The target was an HxlR-type helix-turn-helix domain protein. Its site was mostly helical, with an exposed tryptophan, an adjoining loop and a long helical stretch rich in glutamates. The binder was an antibody Fv.

Target: MGKIKETSTHFENKKMLADECSEVYAAGIIGGQWSLVICSWLTNGKMRFGELKKAIPNITERMLTMQLRKLEKHRILTRTVYAEVPPRVEYELTEIGYELKPIITQLEQWGERHKNLDIK

Starting Fv: VH: QVQLVQSGAEVKKPGSSVKVSCKASGGTSRRPIVHWVRQAPGQGLEWMGGIIPAVGRAQYNQRFKGRVTITADESTSTAYMELSSLRSEDTAVYYCARNKGRSLTMNILVYWGQGTLVTVSS VL: DIVMTQTPLSLSVTPGQPASISCRSSQSLQHSPGFAYLHWYLQKPGQSPQLLISFVSNRASGVPDRFSGSGSGTDFTLKISRVEAEDVGVYYCMQNLKNTATFGQGTKLEIK

Predicted structure:
């Protein structure tokens, strides 16, 4: 099992599929438990880094930083630094980021129904 | 199952304050927003505000204009609602409520406390 | 603020007959086709409110299938196909579109 690299054939195949399938493109941005949970919390309003860290069990500071940078890069959220002592940093969903709220809600509903199926 | 148990009924004079508690037991949910809803006698339901216990951040219905303060103590799994400058029209049953499990984006009020009657009279 | 208006405010029904309750919002509760932030609660006499239906049409756990919800945009309906004695109480619609909540004024259901 190999790791995905920018120049690997696997990486190139994922990029091509994202170009053709909008849902695959979206999964590349918000896919994974950390991105979804961060966005879920931010649908309740802006939050500081420390608040997000407290709200999300078991996320490391490194992982939270990486996920916030990814979401910011894709304009899902904005980072605002207030000139105070000490500085206050807040994260907030953009207008396009707020469009994720019903999507996440529907994913939650589907996931709850699936977990309640007796399939194991 | 989650149970929400509220503090007992109170009788208060106009101009005073009341603080109602809501303790969660059962279940292991860490994160749902805790909401407060009141119901005056013979009247409908009115949302007052909510708090994220782990963070301590609250949101309020603007209709109460700073008279309501919602807090939480996560170590005891207890949320509080304090209403100040009480008037006779604040006589109501006060409920706490929350969503089930870890449903963070579905602020639907699934579990309700038993209600706390607050009577404001001279 | 989003205003929620219910009609009728009172309803008297013979057991076994259908009932219908309307809820109208001052703004669209629709985020996307088939998805609106509208929920229904029942408060039985002497009890705390209980969730009946979430997101227009999703029955909560344990709610009989004689309860159904429909609607979109600003107009929503709760239907009870055959009213039973246990259905007595006050029915509320509630919206939570913008992280705040507003209830309708309630519809009292009684048995004739």
């Amino acid at each position: 099992m190999g790791k995905i690299k920018e120049t690997s054939t696997h990486f190139e195949n994922k990029k091509m599929l994202a170009d053709e399938c909008s849902e695959v493109y979206a999964a590349g941005i918000i896919g994974g438990q950390w991105s979804l949970v961060i966005c879920s919390w931010l649908t309740n309003g802006k939050m500081r880094f420390g608040e997000l860290k407290k709200a999300i069990p078991n996320i490391t500071e490194r992982m939270l930083t990486m996920q916030l940078r990814k979401l910011e890069k894709h304009r899902i959220l904005t980072r605002t630094v207030y000139a105070e002592v000490p500085p206050r940093v807040e994260y907030e969903l953009t207008e396009i980021g707020y469009e994720l709220k019903p999507i996440i809600t529907q994913l939650e509903q589907w996931g709850e129904r699936h977990k309640n199926l007796d399939i194991k | 199952q989650v149970q929400l148990v509220q503090s007992g009924a109170e009788v208060k004079k106009p101009g005073s304050s009341v603080k109602v508690s809501c303790k969660a037991s059962g279940g292991t949910s860490r994160r749902p927003i805790v909401h407060w809803v009141r119901q005056a006698p013979g009247q409908g339901l009115e949302w007052m505000g909510g708090i994220i216990p782990a963070v301590g951040r609250a949101q309020y219905n603007q209709r109460f204009k700073g008279r309501v303060t919602i807090t939480a103590d996560e170590s005891t799994s207890t949320a509080y609602m304090e209403l100040s400058s009480l008037r006779s029209e604040d006589t109501a049953v006060y409920y706490c409520a929350r969503n089930k499990g870890r449903s963070l984006t579905m602020n639907i009020l699934v579990y309700w406390g038993q209600g706390t009657l607050v009577t404001v009279s001279s | 603020d989003i205003v929620m208006t219910q009609t009728p405010l009172s309803l008297s029904v013979t057991p076994g007959q259908p009932a219908s309750i309307s809820c109208r919002s001052s703004q669209s509760l629709q985020h996307s086709p088939g998805f609106a932030y509208l929920h229904w609660y029942l408060q039985k006499p002497g009890q705390s409110p209980q969730l009946l239906i979430s997101f227009v049409s999703n029955r909560a756990s344990g709610v009989p299938d004689r309860f159904s919800g429909s609607g979109s945009g600003t107009d929503f309906t709760l239907k009870i196909s055959r009213v039973e004695a246990e259905d007595v109480g006050v029915y509320y619609c509630m919206q939570n579109l913008k992280n705040t909540a507003t209830f309708g004024q309630g519809t009292k259901l009684e048995i004739k």

All structures and binding effects here were computed, and only experiments could confirm them. Numbering is sequential along each chain; binder residues carry VH or VL, and unprefixed residues are the target's.

The first mutant was VH P32V, at a CDR-H1 proline with no lasting target contact. Against the starting design, it raised predicted affinity and became the incumbent, the best design so far and the base for further swaps. The valine made no lasting contact either, but VH Arg30 gained a hydrogen bond to the Lys54 backbone, VH Arg31 a salt bridge with Glu108, and VH Ile52 contact with Asn44. Removing proline's backbone constraint probably let the neighbouring arginines settle onto the target.

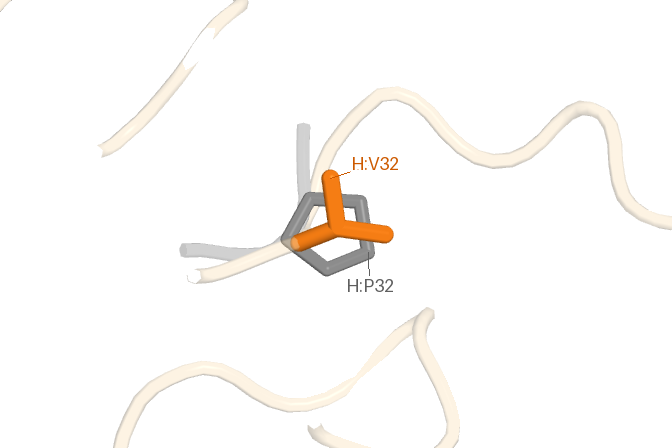
VH P32V, with the old side chain gray and the new one orange; target residues, blue in close-ups, are too distant to appear here. Only one of the repeated predictions is pictured each time, with dashes for its possible hydrogen bonds; only those that persist from model to model count as bonds in the text.

VL H31Y + F35D changed a CDR-L1 histidine lying against Tyr98 and Pro102 and a phenylalanine covering Pro102, Thr105 and Gln106. Set against the incumbent, this mutant was a stronger predicted binder, and both swaps were carried forward. The tyrosine kept the histidine's partners and added Glu99, while the aspartate traded the ring's packing for a hydrogen bond to Gln106. Broader coverage by tyrosine may have helped, but neither swap was tested alone.

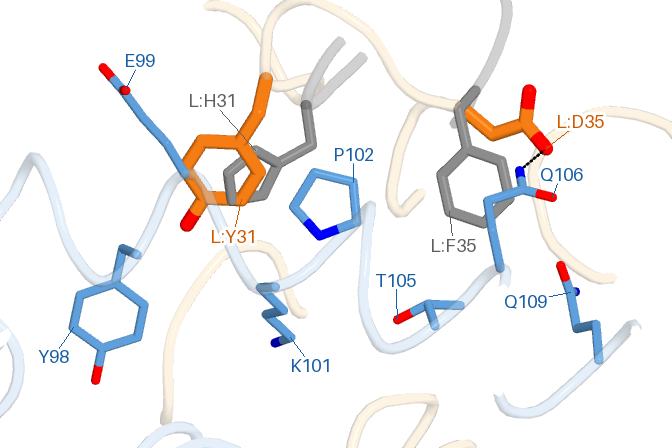
VL H31Y + F35D beside target Tyr98, Glu99, Pro102, Thr105 and Gln106.

VL K98R replaced a CDR-L3 lysine that paired with Glu95, rested on Tyr98 and hydrogen-bonded to Lys101 through its backbone. With arginine in place, computed binding stayed level, and the lysine was kept. Arginine reproduced those contacts, although VL Tyr31 lost Glu99. Either long, positive side chain apparently suited the acidic partner.

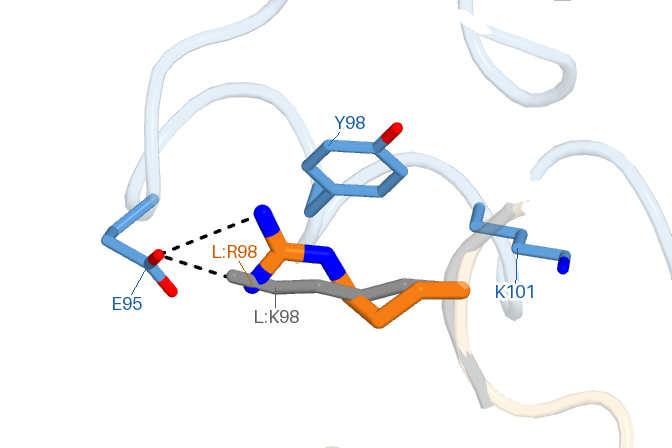
VL K98R with target Glu95, Tyr98 and Lys101.

VL P33N altered a CDR-L1 proline that had no regular partner on the target. The modelled complex was about as tight as before, so the incumbent stood. The asparagine hydrogen-bonded to the Glu99 backbone, perhaps merely replacing a bond to water.

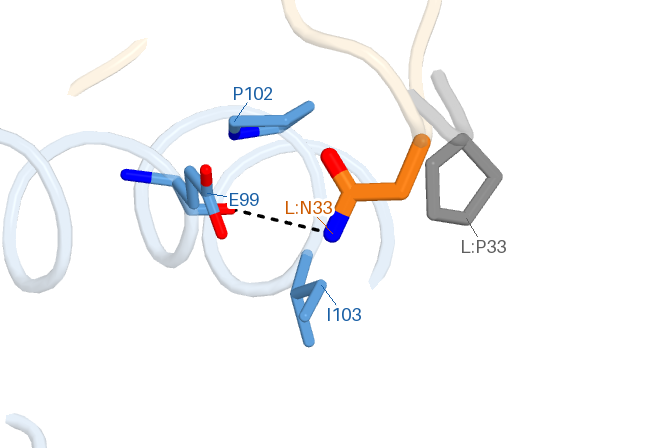
VL P33N near target Glu99, Pro102 and Ile103.

VH R102N + VL K98L removed a CDR-H3 arginine close to the like-charged Lys115, along with the lysine paired with Glu95. The Fv ended up a weaker predicted binder, and the pair was dropped. The asparagine only grazed Glu112, the leucine held no contact, and some CDR-H2 packing disappeared. Losing the lysine's interactions plausibly outweighed any relief of repulsion, though the effects were not separated.

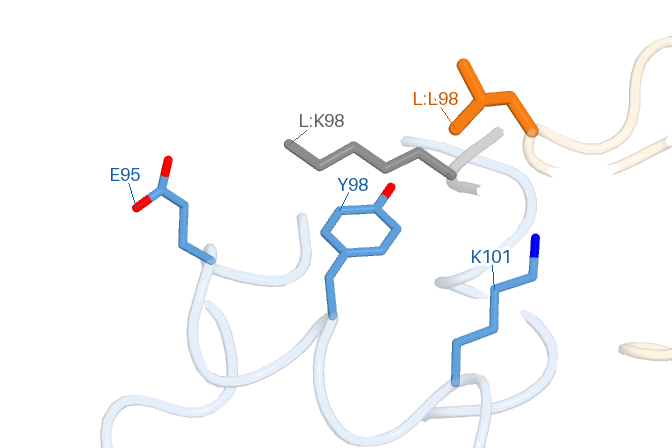
VL K98L with target Glu95, Tyr98 and Lys101.

In VH R31Y + L104N, the original arginine touched Trp41 and paired with Glu108, while the CDR-H3 leucine sat on Ser40 and Trp41 with its backbone bonded to Glu108. This mutant was expected to bind less strongly and was set aside. The tyrosine lay against Val37 and Trp41 but could form no salt bridge. The asparagine stayed on Ser40 and Trp41, hydrogen-bonding to the serine, but lost the backbone bond. A looser hold on Glu108, or a polar amide against tryptophan, could have been responsible.

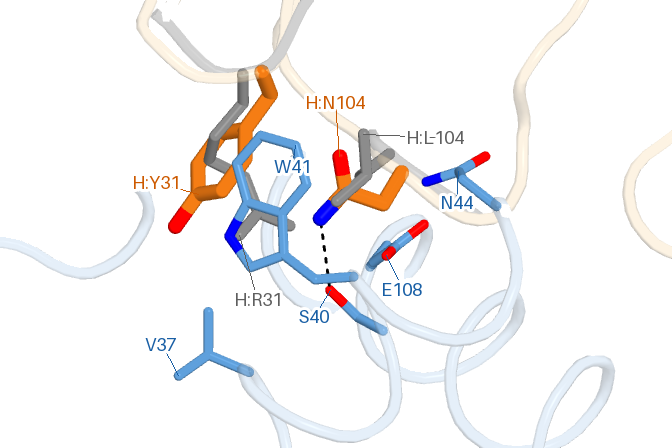
VH R31Y + L104N among target Val37, Ser40, Trp41 and Glu108.

VL K98R + N99G combined the arginine swap opposite Glu95 with removal of an asparagine resting on Asn44 and Gly45. Predicted affinity remained at the incumbent's baseline, and neither swap was adopted. The arginine held Glu95 and Tyr98 without the backbone bond to Lys101, and the glycine just brushed Thr43, Asn44 and Lys101. The asparagine seemed dispensable, although new bonds from VH Lys100 and VH Ser103 to Glu112 may have compensated.

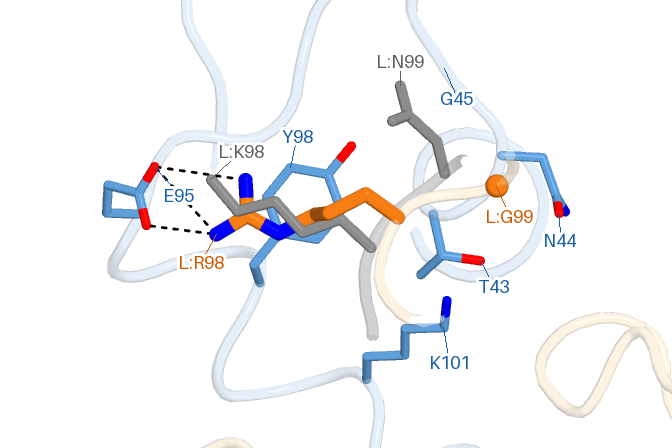
VL K98R + N99G near target Asn44, Gly45, Glu95, Tyr98 and Lys101.

VL G34L put a side chain on a CDR-L1 glycine that had no persistent target contact. Compared with the incumbent, it was a weaker binder in the prediction, so glycine stayed. The leucine found no partner, and VH contacts with Trp41 and Asn44 were lost. Local contacts did not explain the result; the loop may have needed glycine's backbone freedom.

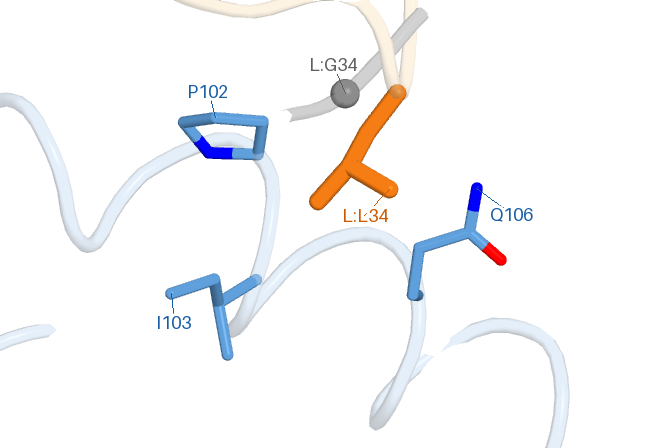
VL G34L with target Pro102, Ile103 and Gln106.

VL N99A shortened the asparagine lying against Asn44 and Gly45. With alanine there, modelled binding held steady, and the incumbent remained. Alanine still touched Asn44, while VH Arg31 left Trp41 and VL Lys98 lost its backbone bond to Lys101. As with glycine, the amide appeared to matter little.

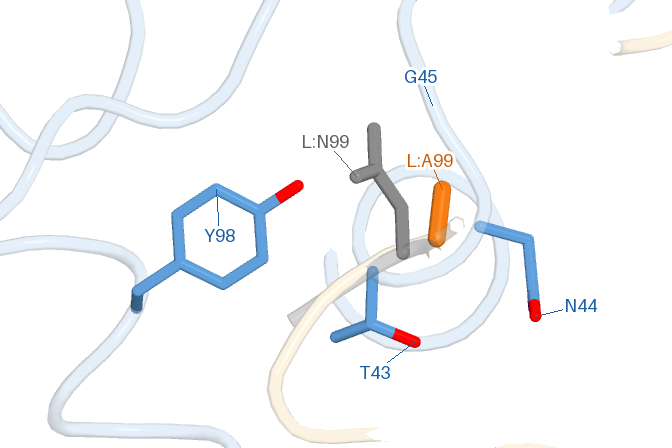
VL N99A beside target Thr43, Asn44 and Gly45.

VL F55H + K98I changed the CDR-L2 phenylalanine on Thr105 and the lysine that engaged Glu95, Tyr98 and Lys101. When these swaps were introduced, the computed complex was weaker, and both were discarded. The histidine only skimmed Thr105 and Gln109, the isoleucine made no stable contact, and CDR-H2 packing thinned. Both mutants with a hydrophobic residue at VL 98 had now lost ground, which pointed to the positive charge, although each carried a second swap.

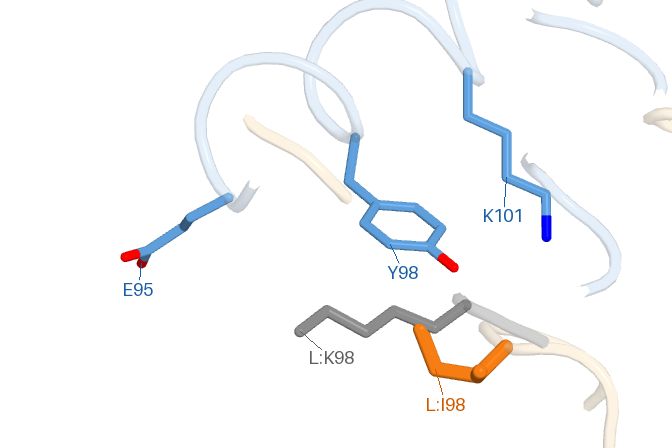
VL K98I with target Glu95, Tyr98 and Lys101.

VH R57K exchanged a CDR-H2 arginine that bonded to the Lys46 backbone and formed salt bridges with Glu51 and Glu90, close to the positive Arg48. The Fv was predicted to bind much like the incumbent, which was retained. Lysine kept only the packing and salt bridge with Glu51. Less repulsion from Arg48 may have offset the missing bonds.

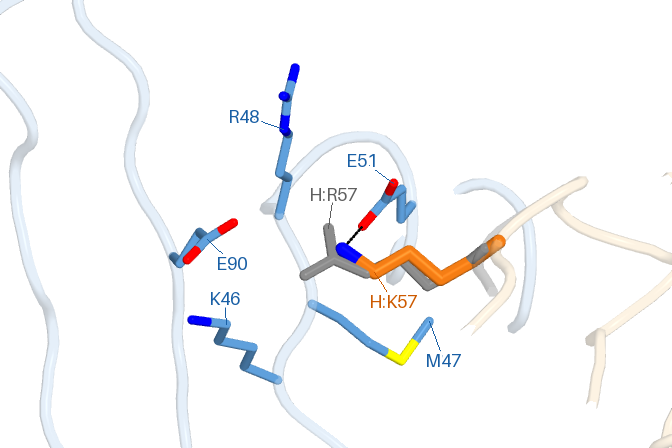
VH R57K among target Lys46, Arg48, Glu51 and Glu90.

VH R57N + L104Y changed that same arginine and the leucine on Ser40 and Trp41. The mutant was expected to bind about as strongly and was not taken forward. The asparagine hydrogen-bonded to Glu51 and the Lys46 backbone and touched Met47. The tyrosine lay on Thr105, Glu108 and Gln109, preserving the backbone bond to Glu108, while VH Arg31 lost its salt bridge there. New hydrogen bonds from VH Gln59 and VH Ser103 may have helped balance the losses.

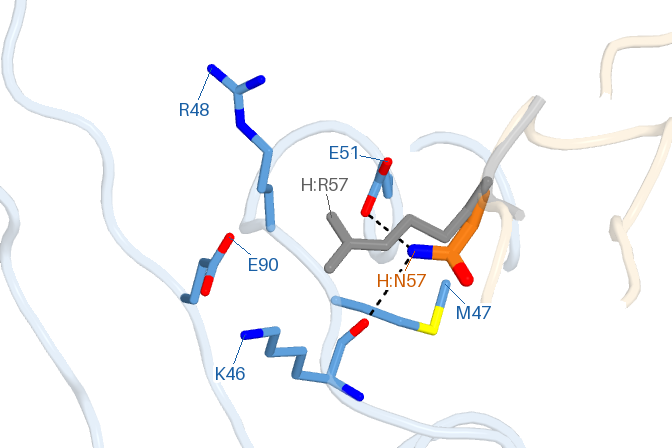
VH R57N beside target Lys46, Met47 and Glu51.

VH R57K + VL K98R joined the conservative swaps at the arginine facing Glu51 and Glu90 and the lysine facing Glu95. Together they left predicted affinity at baseline, and the incumbent was unchanged. The salt bridges to Glu51 and Glu95 survived, and the new lysine also touched Met47. As in the single mutants, the two basic residues looked interchangeable.

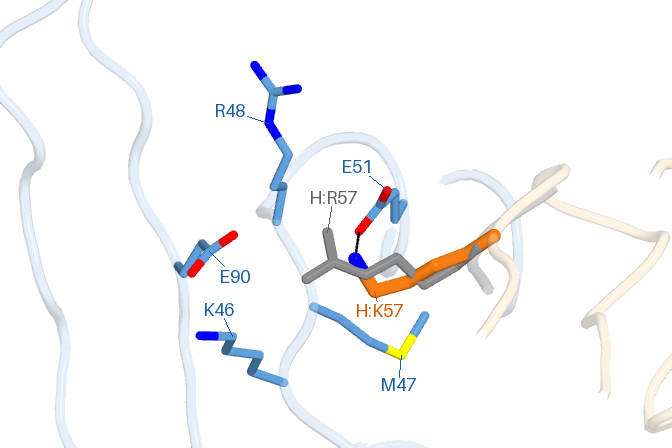
VH R57K with target Met47, Glu51 and Glu90.

VL Y37D replaced a CDR-L1 tyrosine that lay across Lys101 and Pro102 and hydrogen-bonded to Thr105 and the Lys101 backbone. Set against the incumbent, this was a weaker predicted binder, and tyrosine was kept. Aspartate offered only a salt bridge with Lys101, and several VH contacts shifted. That charge pair probably could not repay the loss of a ring supplying both packing and hydrogen bonds.

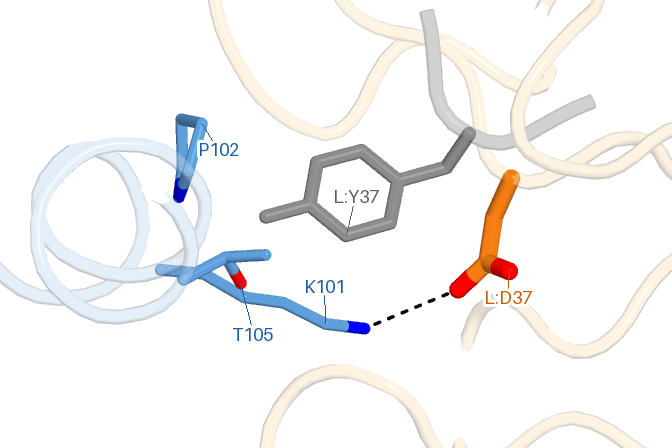
VL Y37D facing target Lys101, Pro102 and Thr105.

VL P33N + D35F revisited the non-contacting proline and restored phenylalanine where aspartate bonded to Gln106. With both in place, computed binding rose, and this mutant became the incumbent. The phenylalanine again covered Pro102, Thr105 and Gln106, the asparagine rested on Pro102, and hydrogen bonds appeared from VL Ser32 to Glu99 and from VH Ser103 to Glu112. Since VL P33N alone had been neutral, the ring likely drove the gain, possibly helped by a more flexible loop. That also suggested VL H31Y had carried the earlier CDR-L1 pair.

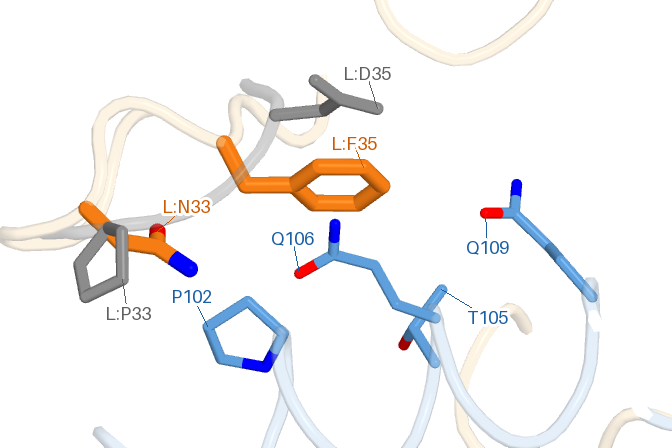
VL P33N + D35F near target Pro102, Thr105, Gln106 and Gln109.

VH I33Y + VL N96D changed a CDR-H1 isoleucine touching Asn44 and a CDR-L3 asparagine whose backbone bonded to Lys101. The modelled complex came out weaker, and the pair was rejected. Both new residues kept those contacts, so the cause was unclear. Elsewhere VH Val55 left Lys54, VH Ser103 switched from Glu112 to Glu108, and VH Thr105 lost its bond to the backbone of target Thr105, hinting at a shifted fit.

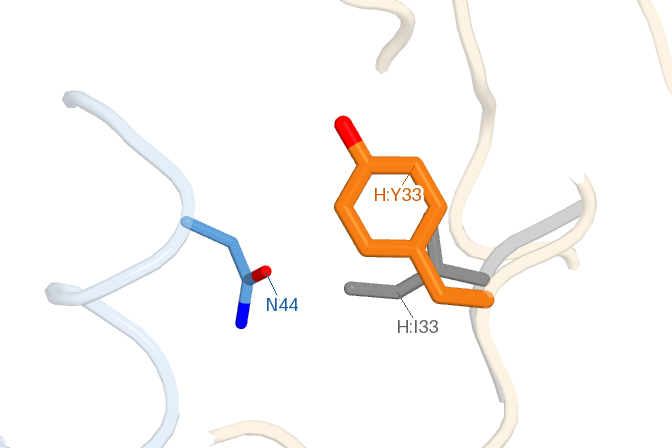
VH I33Y beside target Asn44.

The best design overall carried VH P32V and VL H31Y + P33N, with VL Phe35 back as it began. It was predicted to bind far better than the start, with moderate confidence in the modelled interface.

Final Fv: VH: QVQLVQSGAEVKKPGSSVKVSCKASGGTSRRVIVHWVRQAPGQGLEWMGGIIPAVGRAQYNQRFKGRVTITADESTSTAYMELSSLRSEDTAVYYCARNKGRSLTMNILVYWGQGTLVTVSS VL: DIVMTQTPLSLSVTPGQPASISCRSSQSLQYSNGFAYLHWYLQKPGQSPQLLISFVSNRASGVPDRFSGSGSGTDFTLKISRVEAEDVGVYYCMQNLKNTATFGQGTKLEIK

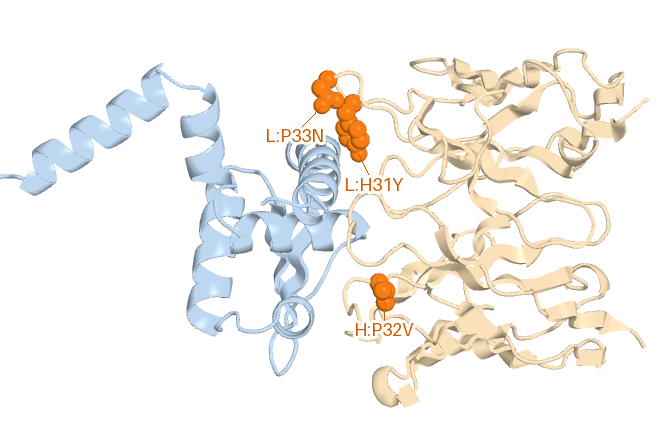
The whole final complex, with the target pale blue, the binder pale orange and side chains that differ from the start as orange spheres.

For this target, the predictions favored aromatic rings along the helical stretch from Tyr98 to Gln106, supplied by VL Tyr31, VL Phe35, VL Tyr37 and VL Phe55, plus lysine or arginine at VL 98 opposite Glu95. They also favored valine over proline at VH 32 and glycine over leucine at VL 34, presumably for loop shape. CDR-H3 held the middle of the site, with a large hydrophobic or aromatic residue at VH 104 and hydrogen bonds from that backbone and VH Thr105 to Glu108. VH 57 accepted basic or polar side chains that reached Glu51, and VL 99 tolerated small ones.

The predictions argued against trading the CDR-L1 rings for aspartate, even when a polar bond resulted. On the less certain evidence of paired swaps, they also disfavored a hydrophobic residue at VL 98, a small polar one at VH 104 alongside loss of VH Arg31, and tyrosine at VH 33 combined with aspartate at VL 96.